# Side-chain swaps in a nanobody modelled against sulfhydryl oxidase 347L

## The starting design

The starting design is a 118-residue nanobody (VHH) modelled against a largely helical surface of the putative FAD-linked sulfhydryl oxidase 347L from Iridoviridae. All structures and changes in binding described here are computed, not measured.

Target sequence: MTDIDPHIWGPSFWSTYHLYASSYPIHPTPIIMDAARSFVKTIPFTLPCSSCTDHAFAYIKNIQKQDPDLISIVSSKMLFEKFFIDFHNSVNYRLGKPLLPESVARKKWRF

Starting binder sequence: QVKLEESGGGLVQAGGSLRLSCAASGSLNSSYWTGWFRQAPGKEREFVADINWDGDETYYADSVKGRFTIYRDNYKNTVYLQMNSLKPEDTAVYYCNAFNISTYEKYWGQGTQVTVSS

This is the structural model for those sequences.
Amino acid sequence: MTDIDPHIWGPSFWSTYHLYASSYPIHPTPIIMDAARSFVKTIPFTLPCSSCTDHAFAYIKNIQKQDPDLISIVSSKMLFEKFFIDFHNSVNYRLGKPLLPESVARKKWRF
Amino acid sequence: QVKLEESGGGLVQAGGSLRLSCAASGSLNSSYWTGWFRQAPGKEREFVADINWDGDETYYADSVKGRFTIYRDNYKNTVYLQMNSLKPEDTAVYYCNAFNISTYEKYWGQGTQVTVSS
């Protein structure tokens, strides 16, 4: 098995994602939206865990079916935050970990 | 409200097959992923497989990949788990689950016993 234990990298990756969303503009420019779109699309391919890759890939593809350009995710700070909270909770759900309600999660990373 | 009812469990010899069904009463929508968890005696409940609303995205636990297939029929409001090449370690109570990825609302069935004898 060549995968890296998610316990090692997971907290750092989640902190990166949530802080990125927390710093995202309320009204992003097209360039900022393009960067965010690219970031989201590449997440599955950067994870050092094959099952984590499979989960992230399926999760994002499901959204792209109705929103290929991820407009519902990258168009505002509030939407970008919600995407990462929902994604994080989808992982926690499958692992049997506690879920963090949206309002609590937003406060946790608010600056 | 959604209620989930599992069926199709039973006793089967190793190498055999079973198909579980999970019928939903009530309305699910496109935000729900529906699937299966299982719990063997003395162990924690573990994820088995789930499927999105459209039926074209699936995800499997490593322990069942290549042996189990999940699929759905939205006209019947039913999700199926085809279990092939069953092993004694697949013995567990299998629970259907529906999870709303947007609101985190979840529903559980009562469970159906699968027993695989050697």

Numbering is sequential along each chain and follows no antibody scheme. Binder W33, in CDR1, lies against target A58 and N62. In CDR2, binder N52 hydrogen-bonds to target N62, while binder D54, D56 and E57 pair with the target lysines K65 and K61. Binder D50 forms a salt bridge with target R94. CDR3 meets target Y59, K82, D86, N89, Y93 and L99, and the framework also touches the target.

Each trial is compared with the parent, meaning the best design up to that point. Swaps always refer to the binder.

## The CDR2 and CDR3 contacts

Trial 1 tests F99V, with which the binder likely ranks far below the parent. The parent's F99, in CDR3, rests against target Y93 and L99. The variant cannot be placed on the target with confidence, so its contacts are unknown. Valine is also hydrophobic, but it probably lacks the reach and flat face needed to cover both residues.

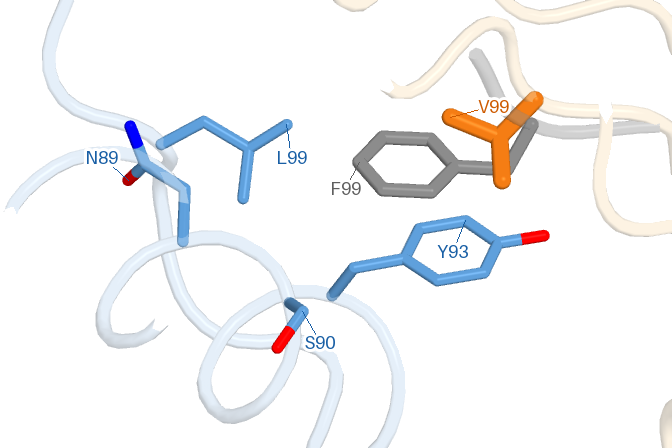
F99V laid onto the parent's pose, with the old side chain in gray, the new one in orange, and target N89, S90, Y93 and L99 in blue. These views use one predicted model apiece and draw its polar contacts as dashes; the text follows the consensus of the predictions, so the two can differ.

Trial 2 makes N52H, and the variant's predicted hold on the target is far looser than the parent's. Binder N52, in CDR2, both touches and hydrogen-bonds to target N62, whereas the variant yields no reliable model of the complex. Histidine can form hydrogen bonds too, but its larger ring may not fit the geometry of the amide pair.

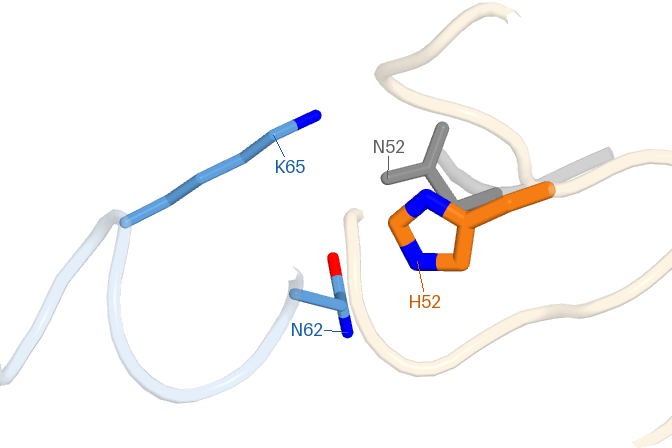
N52H beside target N62 and K65.

When E57K is introduced in trial 3, the modelled complex is much weaker. Binder E57, in CDR2, lies against target A58 and K61 and forms a salt bridge with the latter. The variant's position is uncertain, but reversing the charge would set a lysine beside target K61 and K65, making repulsion a plausible cause.

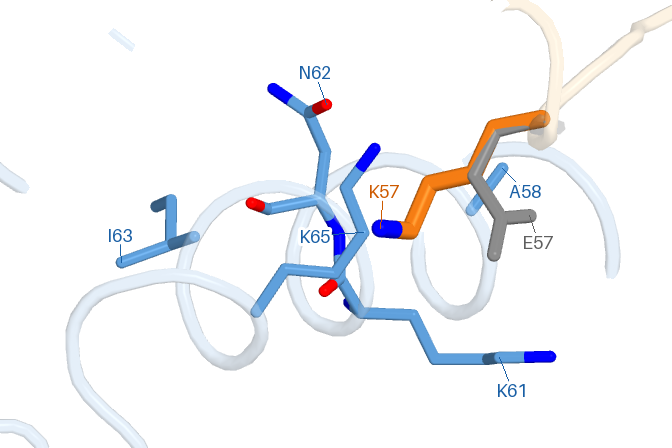
E57K laid onto the parent's pose, with target A58, K61, N62, I63 and K65.

With N52L, in trial 4, the binder is expected to rank far below the parent, and no dependable binding arrangement emerges. Leucine is close to asparagine in shape but cannot hydrogen-bond to target N62. Together with histidine, it suggests that this position needs a side chain that is both compact and polar.

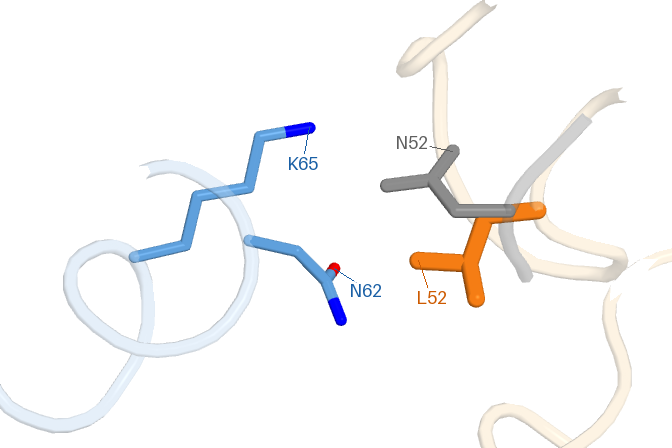
N52L beside target N62 and K65.

Trial 5 tests D56W, whose computed grip on the target is much looser than the parent's. Binder D56, in CDR2, sits against target K65 and forms a salt bridge with it. Tryptophan removes the charge and adds considerable bulk. Either could matter, and the variant is placed too uncertainly to separate them.

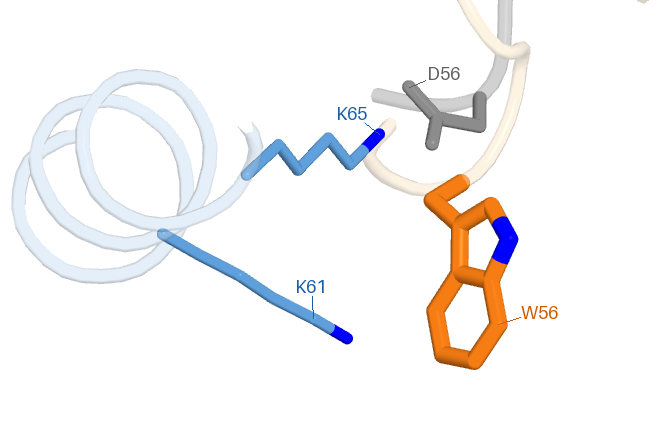
D56W beside target K61 and K65.

When trial 6 introduces K106F, the predicted complex is far weaker. Binder K106, in CDR3, lies along target Y93, a ring that can suit both the carbon chain and the charge of lysine. Phenylalanine might seem a natural partner for tyrosine, yet it gives no trustworthy pose. The lysine's flexibility or charge may be needed, and the starting design remains the parent.

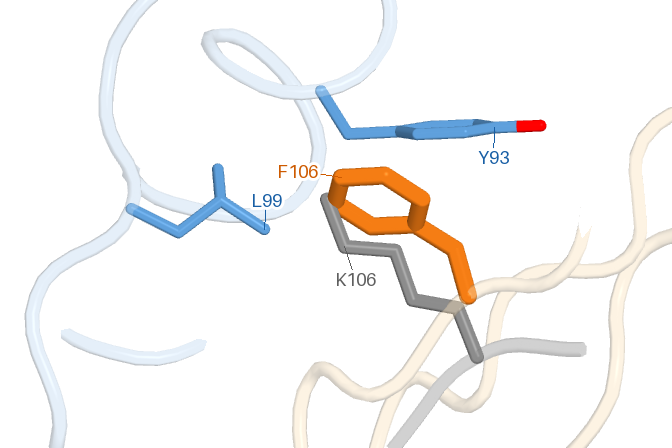
K106F beside target Y93 and L99.

## Around target D86 and N89

Trial 7 combines W53F+S102R, with which the binder likely ranks above the parent. Position 53, in CDR2, has no persistent target contact with either residue. In CDR3, R102 keeps the backbone hydrogen bond that S102 makes to target K82 and adds a salt bridge to target D86, while binder Y104 loses its hydrogen bond to the backbone of that aspartate. The new charge pair is a plausible source of the gain, but neither swap is tested alone. Both are carried into the new parent.

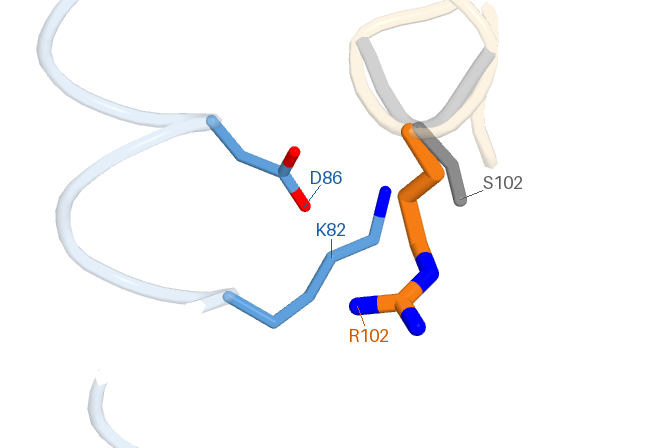
S102R beside target K82 and D86.

Trial 8 makes Y104L, and the modelled hold on the target is far looser than the parent's. Binder Y104, in CDR3, touches and hydrogen-bonds to target D86 and N89. The variant has no well-defined placement. Leucine offers neither a ring nor a hydroxyl, and is probably a poor match for these polar partners.

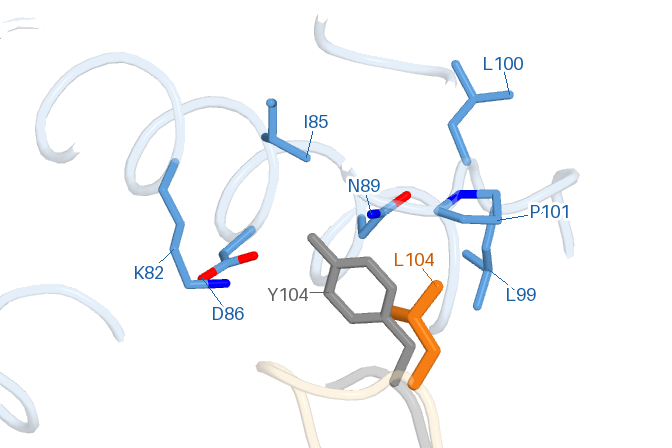
Y104L with target K82, I85, D86, N89, L99, L100 and P101.

## Either side of target Y93 and R94

When F99M is introduced in trial 9, the computed complex is much weaker. Methionine keeps the contact with target Y93 but loses the one with target L99, and the salt bridge from binder R102 to target D86 also disappears. As with valine, hydrophobicity seems insufficient. A rigid ring may be needed to span the two target residues and steady CDR3.

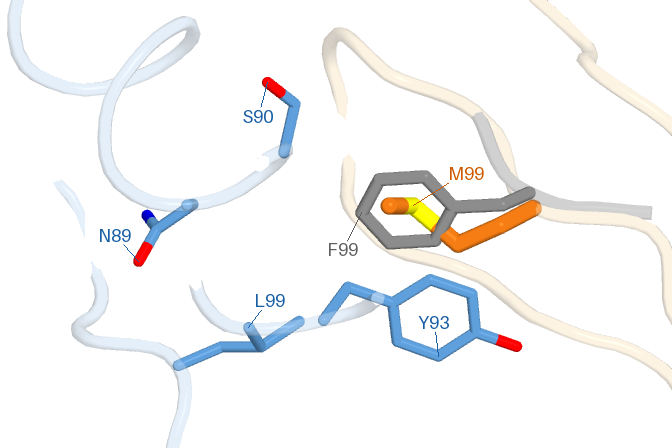
F99M with target N89, S90, Y93 and L99.

With W33F, in trial 10, the binder likely ranks below the parent. The smaller ring in CDR1 still meets target N62 but no longer reaches target A58. Binder N52 and D56 lose their close packing with target N62 and K65, respectively, and the R102 salt bridge to target D86 is lost. The broad tryptophan ring may therefore help seat the other loops.

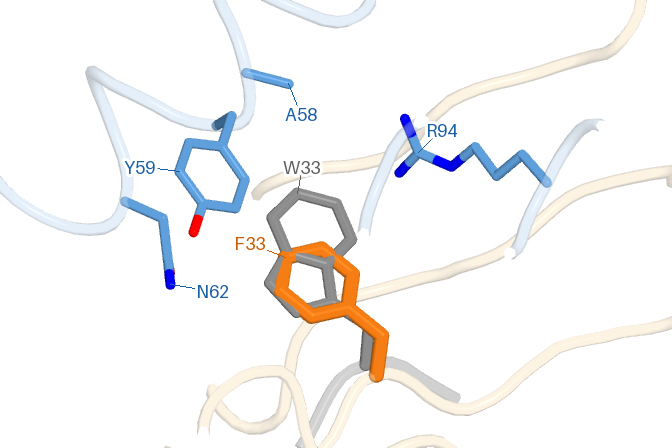
W33F with target A58, Y59, N62 and R94.

Trial 11 tests F99Y, whose predicted hold on the target is firmer than the parent's. Tyrosine rests against target Y93 and L99 just as phenylalanine does, consistent with a preference for an aromatic ring. No hydrogen bond appears for the added hydroxyl, and binder Y104 loses its bond to target N89, so the contacts do not explain the gain. F99Y joins W53F+S102R in the parent.

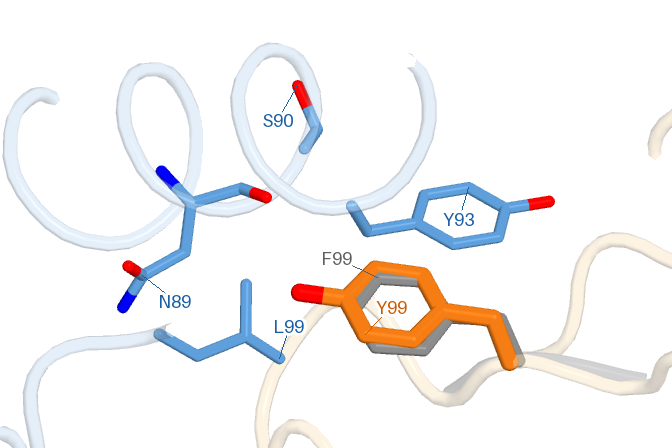
F99Y with target N89, S90, Y93 and L99.

When trial 12 introduces W33R, the modelled complex is weaker. Arginine gives up the tryptophan's contacts with target A58 and N62 and brings a positive charge close to target R94. CDR2 loses packing against target N62 and K61, along with the salt bridge from binder D54 to target K65. Binder Y104 gains a hydrogen bond to target K82 and a contact with target I85, but these apparently fail to offset the lost ring and the likely repulsion.

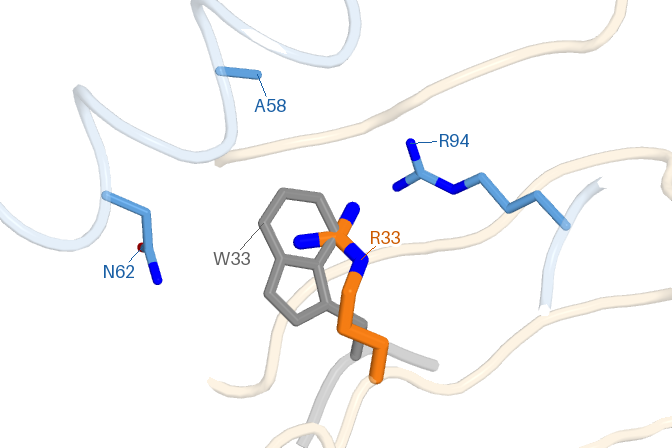
W33R with target A58, N62 and R94.

## The helix from target A58 to K65

With E57I, in trial 13, the binder is expected to rank above the parent. Isoleucine gives up the salt bridge to target K61 but stays against that residue and A58, and extends its contact to target N62 and K65. Binder N52 loses its packing with target N62 while keeping the hydrogen bond. Lysines have long nonpolar stems, and covering these and the alanine may be worth more than an exposed charge pair. E57I is carried forward.

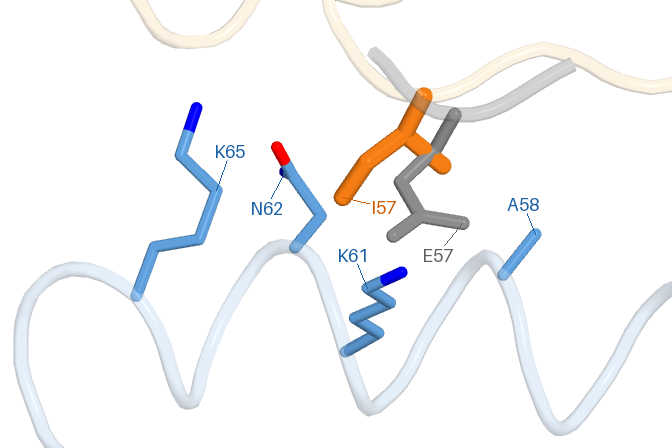
E57I with target A58, K61, N62 and K65.

Trial 14 makes N52W, and the computed grip on the target is far looser than the parent's. Tryptophan touches target Y59 and N62, but the asparagine's hydrogen bond is gone. Binder W33 also leaves target A58 and N62 and meets target H55 instead. The new ring seems to crowd out its neighbor, in keeping with the need for a compact polar residue suggested by histidine and leucine.

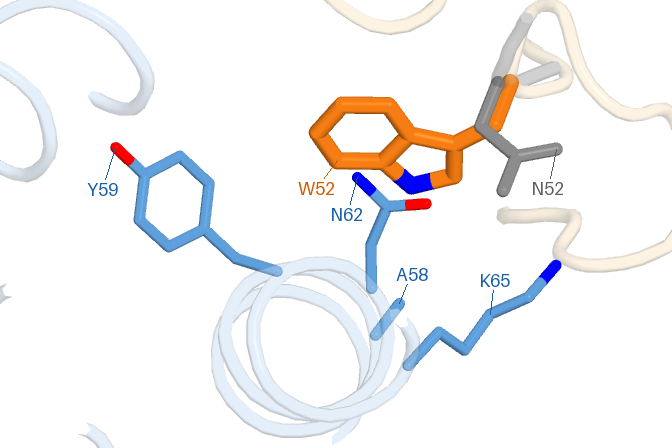
N52W with target A58, Y59, N62 and K65.

When W33Q is introduced in trial 15, the predicted complex is weaker. Glutamine only grazes target R94 and loses the contacts with target A58 and N62, although binder D54 gains a contact with target K65. Since a neutral replacement also falls short, repulsion cannot be the whole explanation at position 33. Phenylalanine, arginine and glutamine all lose target A58, which points to the size and shape of tryptophan.

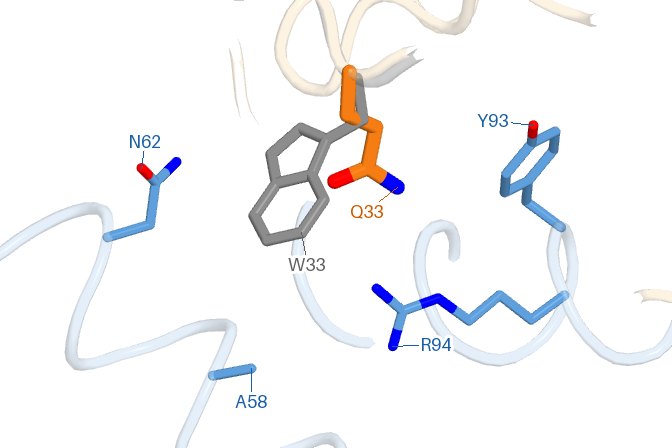
W33Q with target A58, N62, Y93 and R94.

With I57Y, in trial 16, the binder likely ranks below the parent. Tyrosine meets the same target residues as isoleucine, namely A58, K61, N62 and K65, and binder N52 regains its packing against target N62. These contacts do not account for the decline. A compact aliphatic side chain may simply fit the helix better than a long aromatic one.

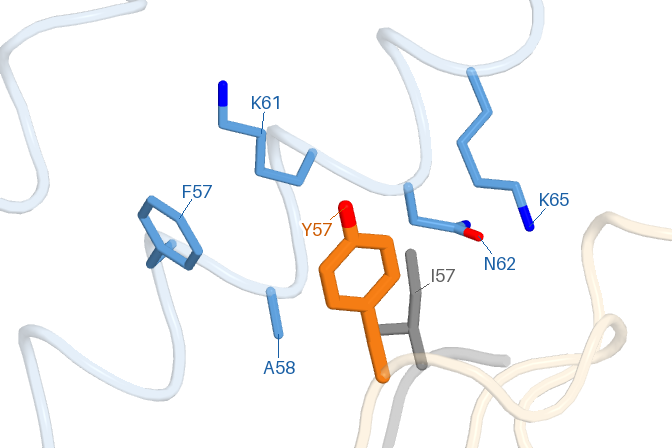
I57Y with target F57, A58, K61, N62 and K65.

## Charged residues across the target surface

Trial 17 tests Y104T, whose modelled hold on the target is looser than the parent's. Threonine touches target N89 and L99 but loses both the contact and the hydrogen bond with target D86. It retains a hydroxyl, though probably on too short a side chain. With the leucine result, this suggests that position 104 needs reach as well as a hydrogen-bond donor.

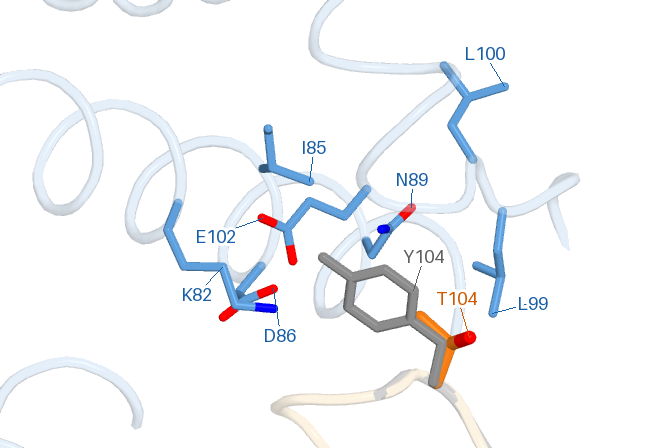
Y104T with target K82, I85, D86, N89, L99, L100 and E102.

When trial 18 introduces D56Y, the computed complex is weaker. Tyrosine still lies against target K65 but cannot form the salt bridge. Tryptophan also falls short here, so an aromatic ring appears to be a poor substitute for the negative charge, even though neighboring position 57 can do without its own.

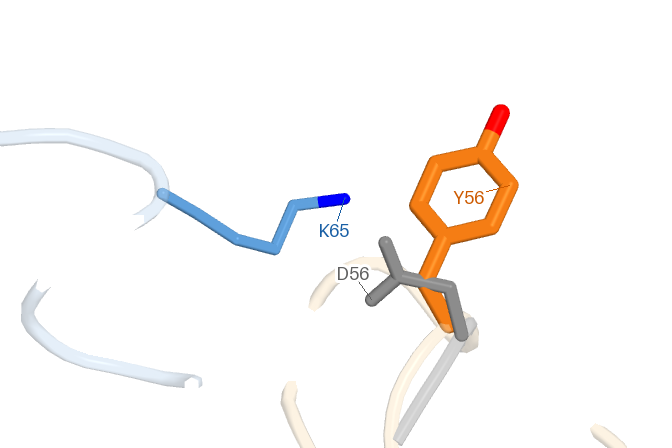
D56Y beside target K65.

With Y99R, in trial 19, the binder likely ranks far below the parent. Arginine stays against target Y93 but loses target L99 and places its charge near target R94. Binder K106 also loses contact with target Y93. Binder Y104 gains a hydrogen bond to target N89 and a contact with target L99, apparently without making up the difference. Repulsion probably compounds the loss of the ring, which valine and methionine also lack.

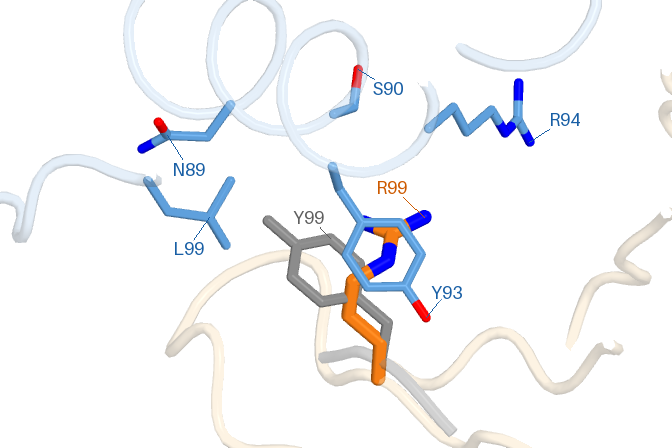
Y99R with target N89, S90, Y93, R94 and L99.

## The resulting complex

The best design is the one from trial 13, carrying W53F+E57I+F99Y+S102R. It is predicted to bind far better than the starting design, and its interface is modelled with confidence.

Final binder sequence: QVKLEESGGGLVQAGGSLRLSCAASGSLNSSYWTGWFRQAPGKEREFVADINFDGDITYYADSVKGRFTIYRDNYKNTVYLQMNSLKPEDTAVYYCNAYNIRTYEKYWGQGTQVTVSS

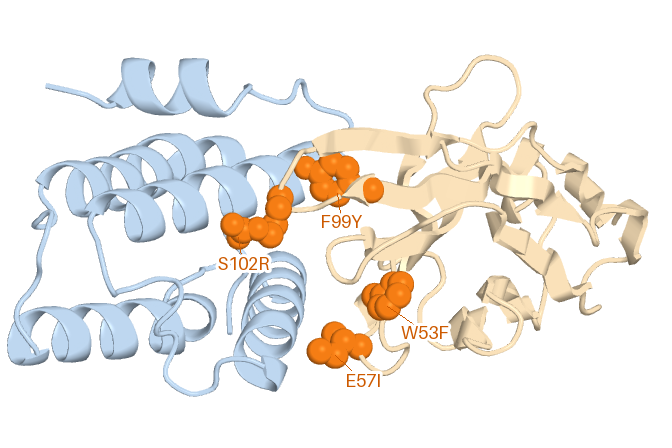
The whole final complex, with the target in pale blue, the binder in pale orange, and the side chains that differ from the start as orange spheres.

## What the target wants from a binder

Along the target helix bearing A58, K61, N62 and K65, the predictions favor a broad tryptophan at binder position 33, a compact hydrogen-bonding asparagine at 52, a negatively charged aspartate at 56 and an aliphatic isoleucine at 57.

Against target Y93 and L99, they favor an aromatic ring at binder position 99, with tyrosine ahead of phenylalanine, and lysine over phenylalanine at 106. Target D86 is best served by a tyrosine at 104, which can reach it and donate a hydrogen bond. Arginine at 102 also pairs with this aspartate, although it sits near the like charge of target K82 and its predicted benefit is seen only together with W53F. The salt bridges from binder D50, D54 and K65 and the contacts of binder F37, F47, Y59, N97 and I101 remain in the final model, but no swap tests them.

The predictions argue against positive charge at binder positions 33 and 99, near target R94, and at 57, near the target lysines. They also disfavor bulkier or nonpolar residues at 52, aromatic rings at 56 and 57, and smaller side chains at 33, 99 and 104.